The target was the EfeO-type cupredoxin-like domain-containing protein from a candidate division NC10 bacterium.

Target sequence: MRRNWHQGIGIGLAALTVALAVPGEAQRAAGPSGVTHVITIQAGRIEPATLTAKPGDTVVWSNATPWNEAMILFEKGKEVALACVAPVGFFLTASGTYTSGLISPGGVASLCIVEPGTYEYRVNQIRSDKSFLYPGKIVVR

Starting nanobody, numbered sequentially rather than by an antibody scheme: QVQLVESGGGLVQVGGSLRLSCVVSGSVSSLNFIGWYRQAPGKRREMVADIIGDVIIRYAGSVKGRFTISRDNAKKTSYLQMNNVKPEDTGVYYCRLLDRGDYWGQGTQVTVSS

Co-folded model of the target and the binder:
């Protein structure tokens, strides 16, 4: 009966699959994604609290508060430091946190996470003798 | 599930020294945001000293150079070393931890006598 229009077509698919499966394409030498995400630190919150990004996207925190110093801290800091490239203002502490230090009002800090994963952090907002924490999360996939 | 218990309060003479301890128990991620507050009779609770994000230590102006905050992460304990105490240091001292929540201890009384 009918040669079922299926013949011969699978071969082309196999060639594409082989190219996609080659581990040698491990380095994303095509450069960074070029997408920049902004997380705005506002009095009493951060926006967005959960950010979804792709590997190689840049994440910028902007301290939009008029009075507060802000600090970003990843409690599982070694994990983030290993996954992070091109950090601006971030450093790993002796106790294993990864932090931006203090960000003045109107200031920024940034980093780029190249490994897929979920990266939880806190933003400390500091004003005079007060201190408050606001949770945040970056999902890289 | 998180509990903070202060100890080491009591009577101390003007110019003397006292060391307060705060033991943290329960499901705690870190002591990266731990501090000491105090409340004198008829006054609002005020910050005395705190640790900010593992890297910064703050002191109220009235205690700078006399008090020292520290912590021992292995023991889940914070300390407040109070030196050269003054009558105005009298009050109830509270430990505060910022973690997944905002946790406070029950307080320990410090009374500075002349």
């Amino acid at each position: 009966m009918r040669r079922n229009w299926h013949q011969g077509i699978g071969i082309g698919l196999a060639a594409l699959t082989v190219a996609l499966a080659v581990p040698g394409e491990a380095q994303r030498a095509a450069g960074p994604s070029g997408v920049t995400h902004v997380i705005t630190i506002q009095a009493g919150r951060i926006e967005p609290a959960t950010l979804t990004a792709k590997p190689g996207d840049t994440v910028v925190w902007s301290n939009a508060t008029p009075w507060n110093e802000a600090m970003i801290l990843f409690e599982k800091g070694k994990e983030v430091a290993l996954a992070c490239v091109a950090p601006v203002g971030f450093f790993l502490t002796a106790s294993g946190t990864y932090t931006s230090g203090l960000i003045s009002p109107g200031g920024v800090a940034s980093l780029c996470i190249v490994e897929p994963g979920t990266y939880e952090y806190r933003v400390n907002q500091i004003r005079s003798d007060k201190s408050f924490l606001y949770p945040g999360k970056i999902v890289v996939r | 599930q998180v509990q903070l218990v202060e100890s080491g309060g009591g009577l101390v003479q003007v110019g003397g020294s006292l060391r307060l301890s705060c033991v943290v128990s329960g499901s705690v991620s870190s002591l990266n945001f731990i501090g000491w507050y105090r409340q004198a009779p008829g006054k609002r609770r005020e910050m005395v000293a705190d640790i900010i994000g593992d890297v910064i230590i703050r002191y109220a102006g009235s205690v700078k150079g006399r008090f020292t905050i520290s912590r021992d992460n292995a023991k889940k304990t914070s300390y407040l070393q109070m030196n050269n105490v003054k009558p105005e240091d009298t009050g109830v001292y509270y430990c505060r931890l910022l973690d997944r929540g905002d946790y406070w201890g029950q307080g320990t009384q410090v009374t500075v006598s002349s």

All structures here were computed rather than measured, so every effect on binding is a prediction.

The first candidate carried F33T in CDR1 and was predicted to be harmful. The binder's Phe33 had rested against Leu73, Asn124 and Leu133 on the target's strands, and with threonine there was no reliable binding pose. A small polar side chain probably could not replace that nonpolar surface. The starting design remained the baseline.

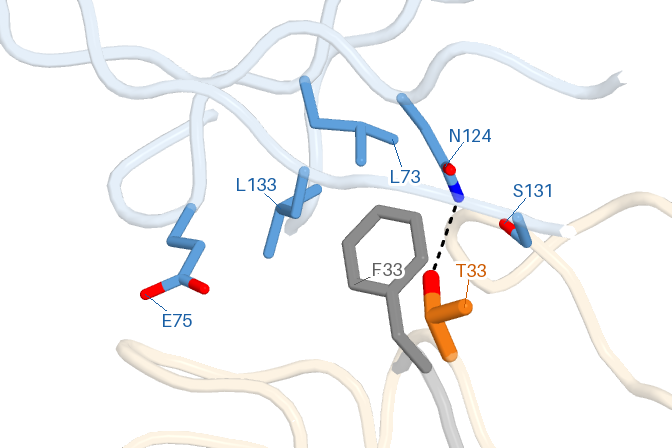
F33T, with the old side chain in gray, the new one in orange, and target residues including Leu73, Asn124 and Leu133 in blue. Dashes in these pictures mark polar contacts in a single prediction; the text goes by what most predictions agree on, which may be fewer bonds.

D54L, in CDR2, was computed to be strongly unfavorable. The binder's Asp54 had hydrogen-bonded to target Thr93, Ser95 and Thr97. Leucine offers those hydroxyl groups no partner, which may be why this candidate could not be placed with confidence.

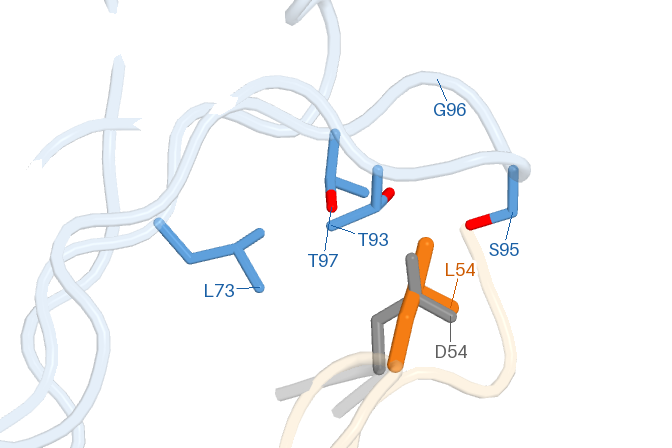
D54L laid onto the baseline pose, near target Thr93, Ser95 and Thr97.

Combining D54E and V55I in CDR2 with L98E in CDR3 was predicted to be very harmful. Besides the hydrogen bonds at position 54, this put at stake the packing of binder Val55 on target Met71 and Phe91, and of binder Leu98 on target Ser131 and Leu133. No dependable pose emerged, and no single mutation could be blamed.

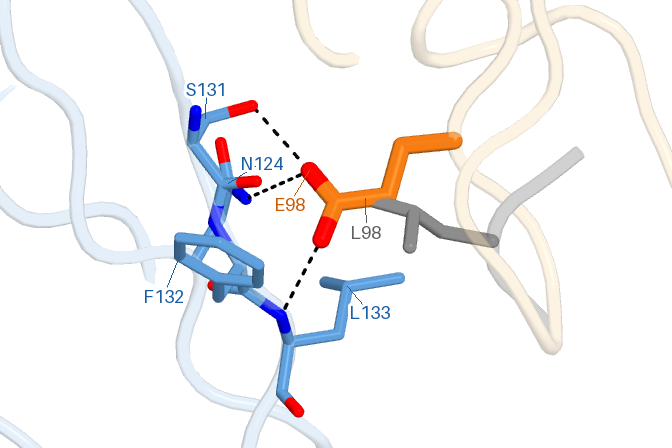
L98E beside target Ser131, Phe132 and Leu133.

L98E, R100I and D102E, all in CDR3, were together computed to be strongly favorable. The binder's Glu98 lay against target Phe132 and Leu133 and hydrogen-bonded to the latter's backbone. Binder Arg100 had only grazed the like-charged target Arg122, whereas isoleucine packed against that residue and target Leu133, Tyr134 and Pro135. Binder Asp102 had lacked a steady partner, but glutamate, one methylene longer, formed a salt bridge with target Lys130.

The binder's framework Tyr37 also engaged target Asp129 and Lys130, and binder Arg58 moved its hydrogen bond from the backbone of target Ser128 to that of Arg127. Binder Ser30 and Val55 lost target Glu75 and Phe91, respectively. Each mutation made chemical sense, though their shares could not be separated, and all three entered the baseline.

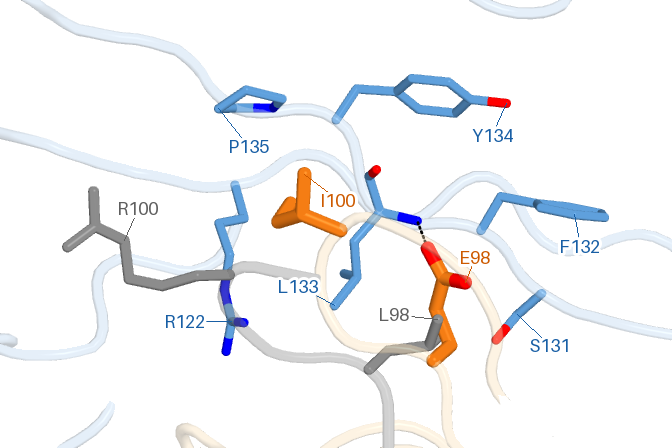
L98E and R100I with target Arg122 and the stretch from Ser131 to Pro135.

The next candidate, V28I, I52L, I100P and E102D, was predicted to be very harmful and gave no trustworthy pose. Binder Val28 had made no steady contact, but Ile52 had leaned on target Ile126. Reshaping that contact, reducing the packing at position 100 or shortening the acid that reached target Lys130 could each have contributed.

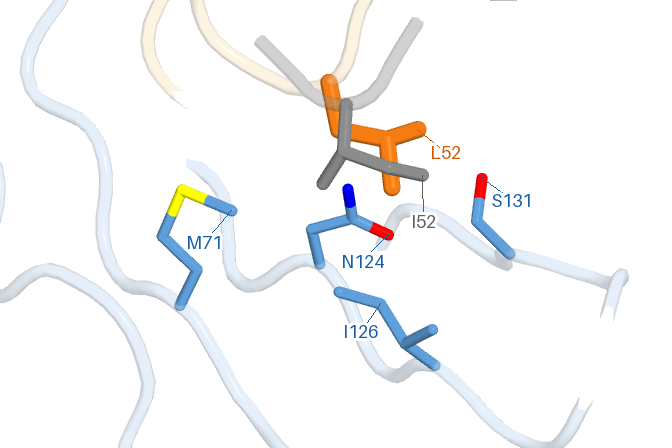
I52L near target Met71, Asn124, Ile126 and Ser131.

F33I, G53V, D54E and V55T were predicted to be helpful as a set. The binder's Ile33 settled on target Ser131, Phe132 and Leu133, while Val53 covered target Leu73, which glycine had hardly reached and Phe33 had previously contacted. Two aliphatic side chains thus seemed to share the ring's former job. Binder Glu54 kept the hydrogen bond to target Ser95 but not Thr93, and binder Thr55 gave up valine's contact with target Met71. In CDR1, Ser30 regained target Glu75, and binder Leu31 picked up target Glu75 and Thr97. All four mutations were carried forward.

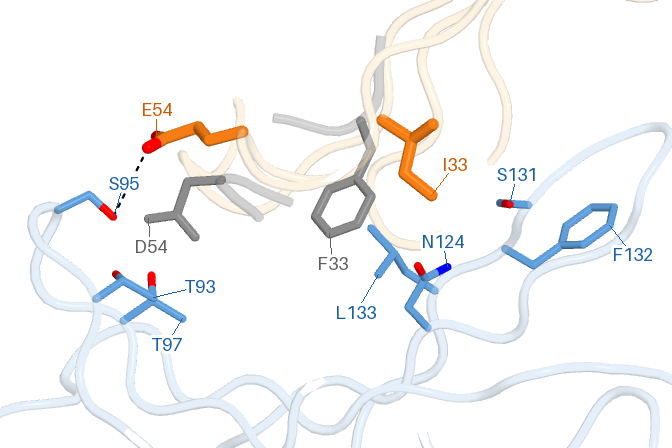
F33I and D54E with target Thr93, Ser95, Thr97 and Ser131 to Leu133.

The reversion I33F was computed to be unfavorable. The ring touched target Leu73 and Leu133 but left Ser131 and Phe132. Although CDR2 gained some contacts, binder Ser30 and Leu31 lost their hold on target Glu75 and Thr97. In this background, the more compact isoleucine apparently let CDR1 sit better.

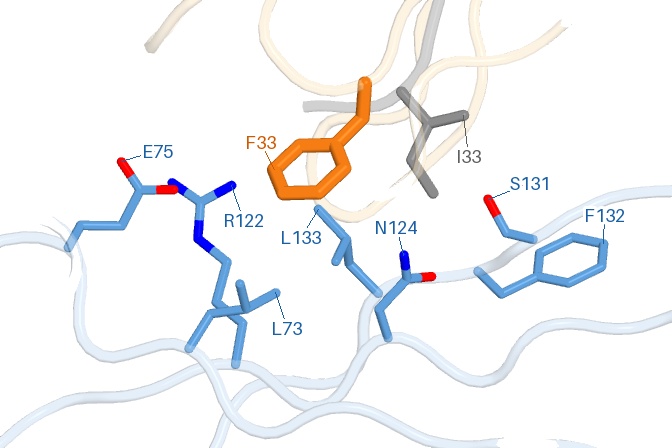
I33F among target Leu73, Glu75, Ser131, Phe132 and Leu133.

Removing one carbon in CDR2 with I52V was predicted to be harmful. Binder Ile52 had packed against target Ile126 and Ser131, whereas valine only brushed target Asn124 and Ser131. Farther away, binder Ile100 lost target Leu133 and Tyr134. The site seemed to need isoleucine's full reach.

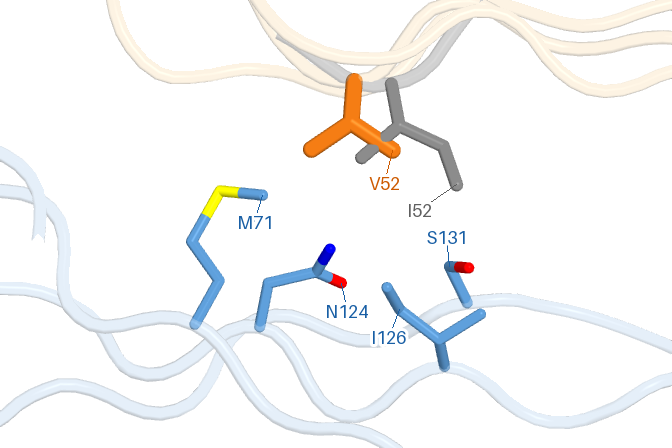
I52V beside target Asn124, Ile126 and Ser131.

A candidate with I33T, V53T and R96W was computed to be strongly unfavorable. Binder Thr33 traded nonpolar packing for hydrogen bonds to target Asn124 and Ser131, while binder Thr53 stayed on target Leu73. In CDR3, Trp96 packed against target Lys130 and Ser131, removing a positive charge near the lysine but also arginine's hydrogen bond to the serine backbone. The lost packing or backbone bond may have outweighed the gains.

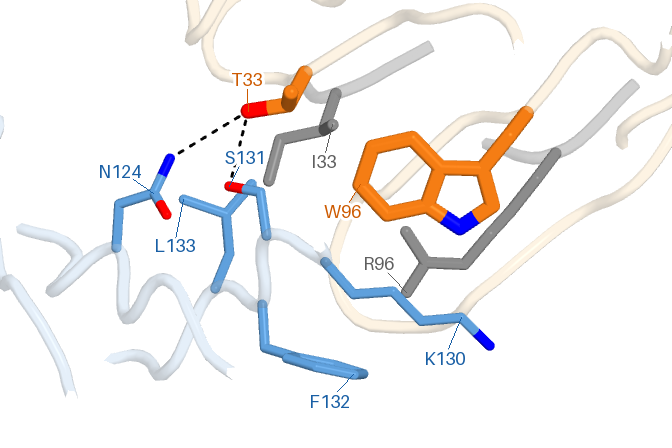
I33T and R96W with target Asn124 and Lys130 to Leu133.

T55I, in CDR2, was predicted to be helpful. Threonine had made no lasting contact, but isoleucine reached target Thr93 and Thr99, and the binder's framework Trp104 gained packing on target Lys130. Threonines present a methyl group as well as a hydroxyl, so they plausibly offered a ledge for the longer nonpolar side chain. This candidate became the baseline.

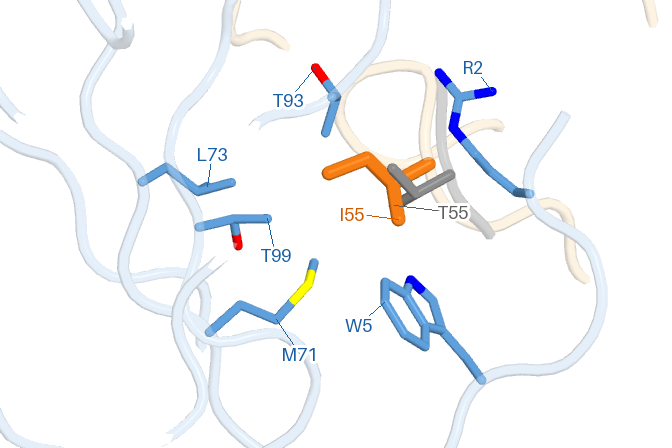
T55I near target Met71, Leu73, Thr93 and Thr99.

Together, I33F, E54Y and D99N were computed to be strongly unfavorable, and no credible pose was found. Phenylalanine at binder position 33 had already fared worse alone, and neutralizing binder Asp99 removed the charge behind its salt bridge with target Arg122. Binder Glu54 had no steady contact in this baseline, so the contacts said little about tyrosine's part.

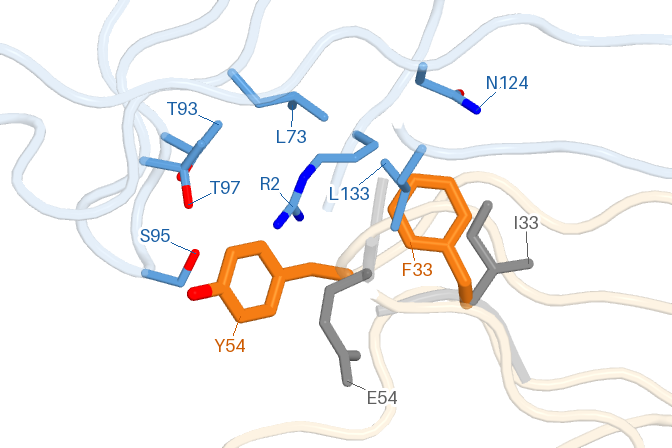
I33F and E54Y laid onto the baseline pose, near target Leu73, Thr93, Ser95 and Leu133.

The combination of S29N, S30N, E54D and I100P was predicted to be harmful. Binder position 29 stayed peripheral, and Asn30 lost serine's hydrogen bond to target Glu75. Binder Pro100 kept target Arg122 and Leu133 but no longer covered Tyr134 or Pro135, and binder Leu31 and Ile33 also shed contacts. A hydrogen bond from binder Asp54 to target Ser95 apparently did not compensate.

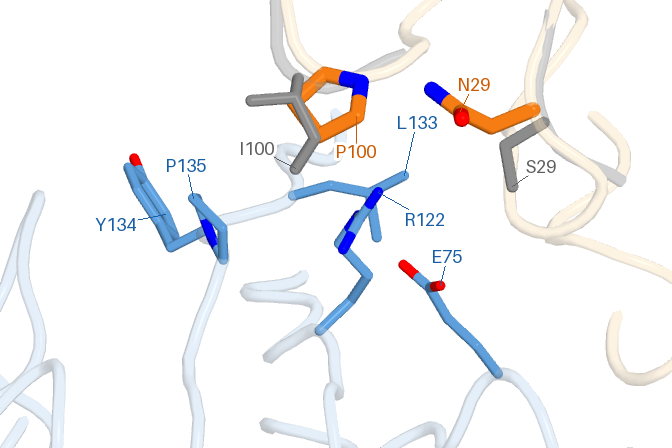
I100P and S29N with target Glu75, Arg122, Leu133, Tyr134 and Pro135.

On its own, R58L in CDR2 was computed to be strongly unfavorable. Arginine had hydrogen-bonded to the backbone of target Arg127, while leucine lay against target Ile126 instead. The pose shifted, bringing new contacts elsewhere but taking binder Ser30 off target Glu75, and binder Leu31 off target Leu73 and Glu75. The long hydrogen-bond donor probably helped fix the orientation of the whole nanobody.

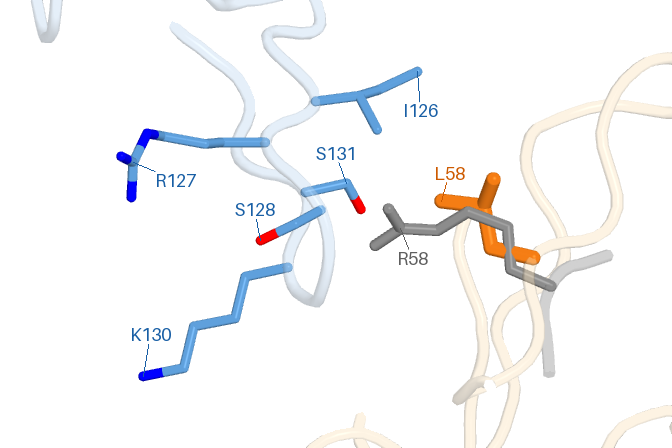
R58L beside target Ile126, Arg127 and Ser128.

With S29R, S30A, I56D and R96V, the change was predicted to be very harmful, and the binding pose was uncertain. It removed the binder side chains that hydrogen-bonded to target Glu75 and the Ser131 backbone. It also put a charge where binder Ile56 had nestled against target Met71 and Leu102, likely a poor match, although that mutation was not isolated.

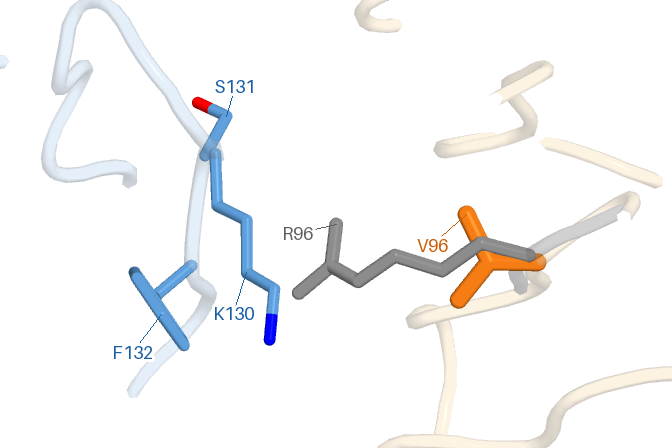
R96V laid onto the baseline pose, beside target Lys130, Ser131 and Phe132.

The reversions I33F, V53G and I100R were jointly computed to be strongly unfavorable. Binder Phe33 recovered its original partners, but Gly53 lost target Leu73, and binder Arg100 merely skimmed target Arg122. Binder Ser30 and Leu31 lost contacts too, suggesting that the damage spread across all three loops.

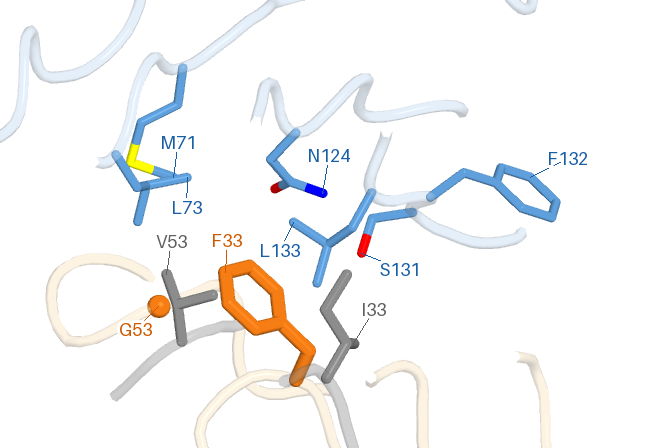
I33F and V53G among target Met71, Leu73, Asn124 and Leu133.

I100R alone was predicted to be harmful, though less so than the triple reversion. Isoleucine's packing on target Arg122, Leu133, Tyr134 and Pro135 gave way to a positive charge close to that arginine. This isolated a contribution from binder Ile100, probably through both burying surface and avoiding repulsion.

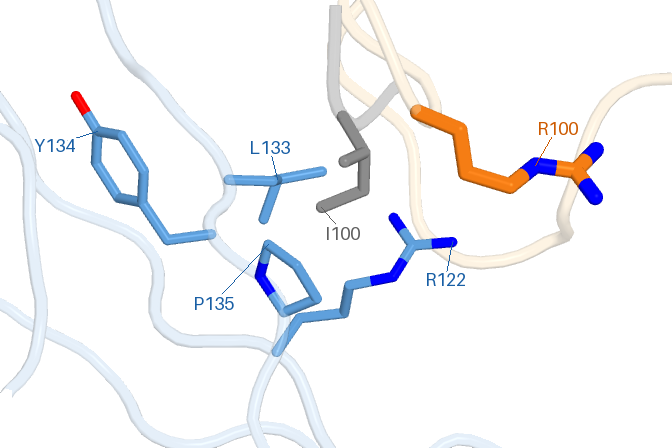
I100R facing target Arg122, Leu133, Tyr134 and Pro135.

A candidate bearing D50Q, R58V, E98L and I100F was computed to be strongly unfavorable and had no convincing pose. Binder Asp50 had scarcely met target Ser131, but binder Arg58 and Glu98 had both hydrogen-bonded to the target's backbone, which valine and leucine side chains cannot do. That was a plausible cause, and the effect of a ring at position 100 remained unresolved.

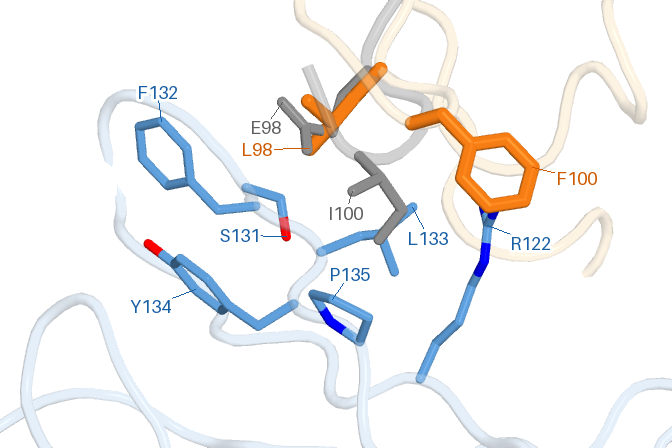
E98L and I100F laid onto the baseline pose, with target Arg122 and Ser131 to Pro135.

The best design overall carried F33I, G53V, D54E, V55I (by way of threonine), L98E, R100I and D102E. It was predicted to bind far better than the start, with a confidently modeled interface.

Final sequence: QVQLVESGGGLVQVGGSLRLSCVVSGSVSSLNIIGWYRQAPGKRREMVADIIVEIIIRYAGSVKGRFTISRDNAKKTSYLQMNNVKPEDTGVYYCRLEDIGEYWGQGTQVTVSS

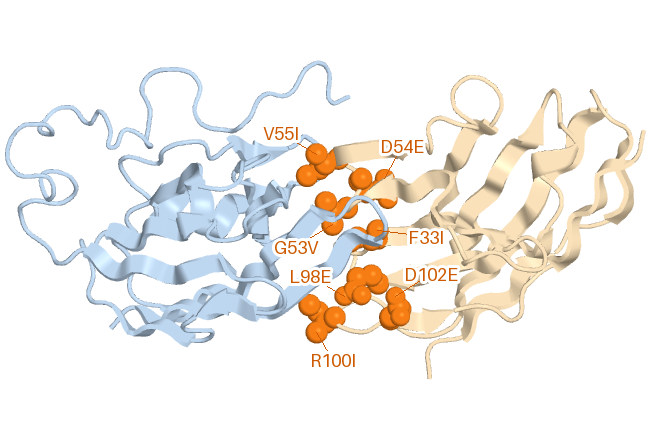
The final complex, with the target in pale blue, the binder in pale orange and the side chains that differ from the start as orange spheres.

Taken together, the predictions favored a binder that laid branched aliphatic side chains over the target's strands. Single mutations supported isoleucine at four binder positions: 33 against target Ser131 to Leu133, 52 against Ile126, 55 against Thr93 and Thr99, and 100 against Arg122 and Leu133 to Pro135. Binder Leu31, Val53 and Ile56 extended that surface toward target Leu73, Met71 and Leu102, on less direct evidence.

Around this packing, the predictions favored hydrogen bonds to the target's backbone, most clearly from binder Arg58, with Tyr37, Arg96 and Glu98 also taking part. The preferred design also paired acids at binder positions 99 and 102 with target Arg122 and Lys130, and binder Ser30 with target Glu75, though none of these was tested alone. The predictions argued against leucine at binder positions 54 or 58, a shorter side chain at 52, a positive charge at 100, and threonine or, once CDR2 had changed, phenylalanine at 33.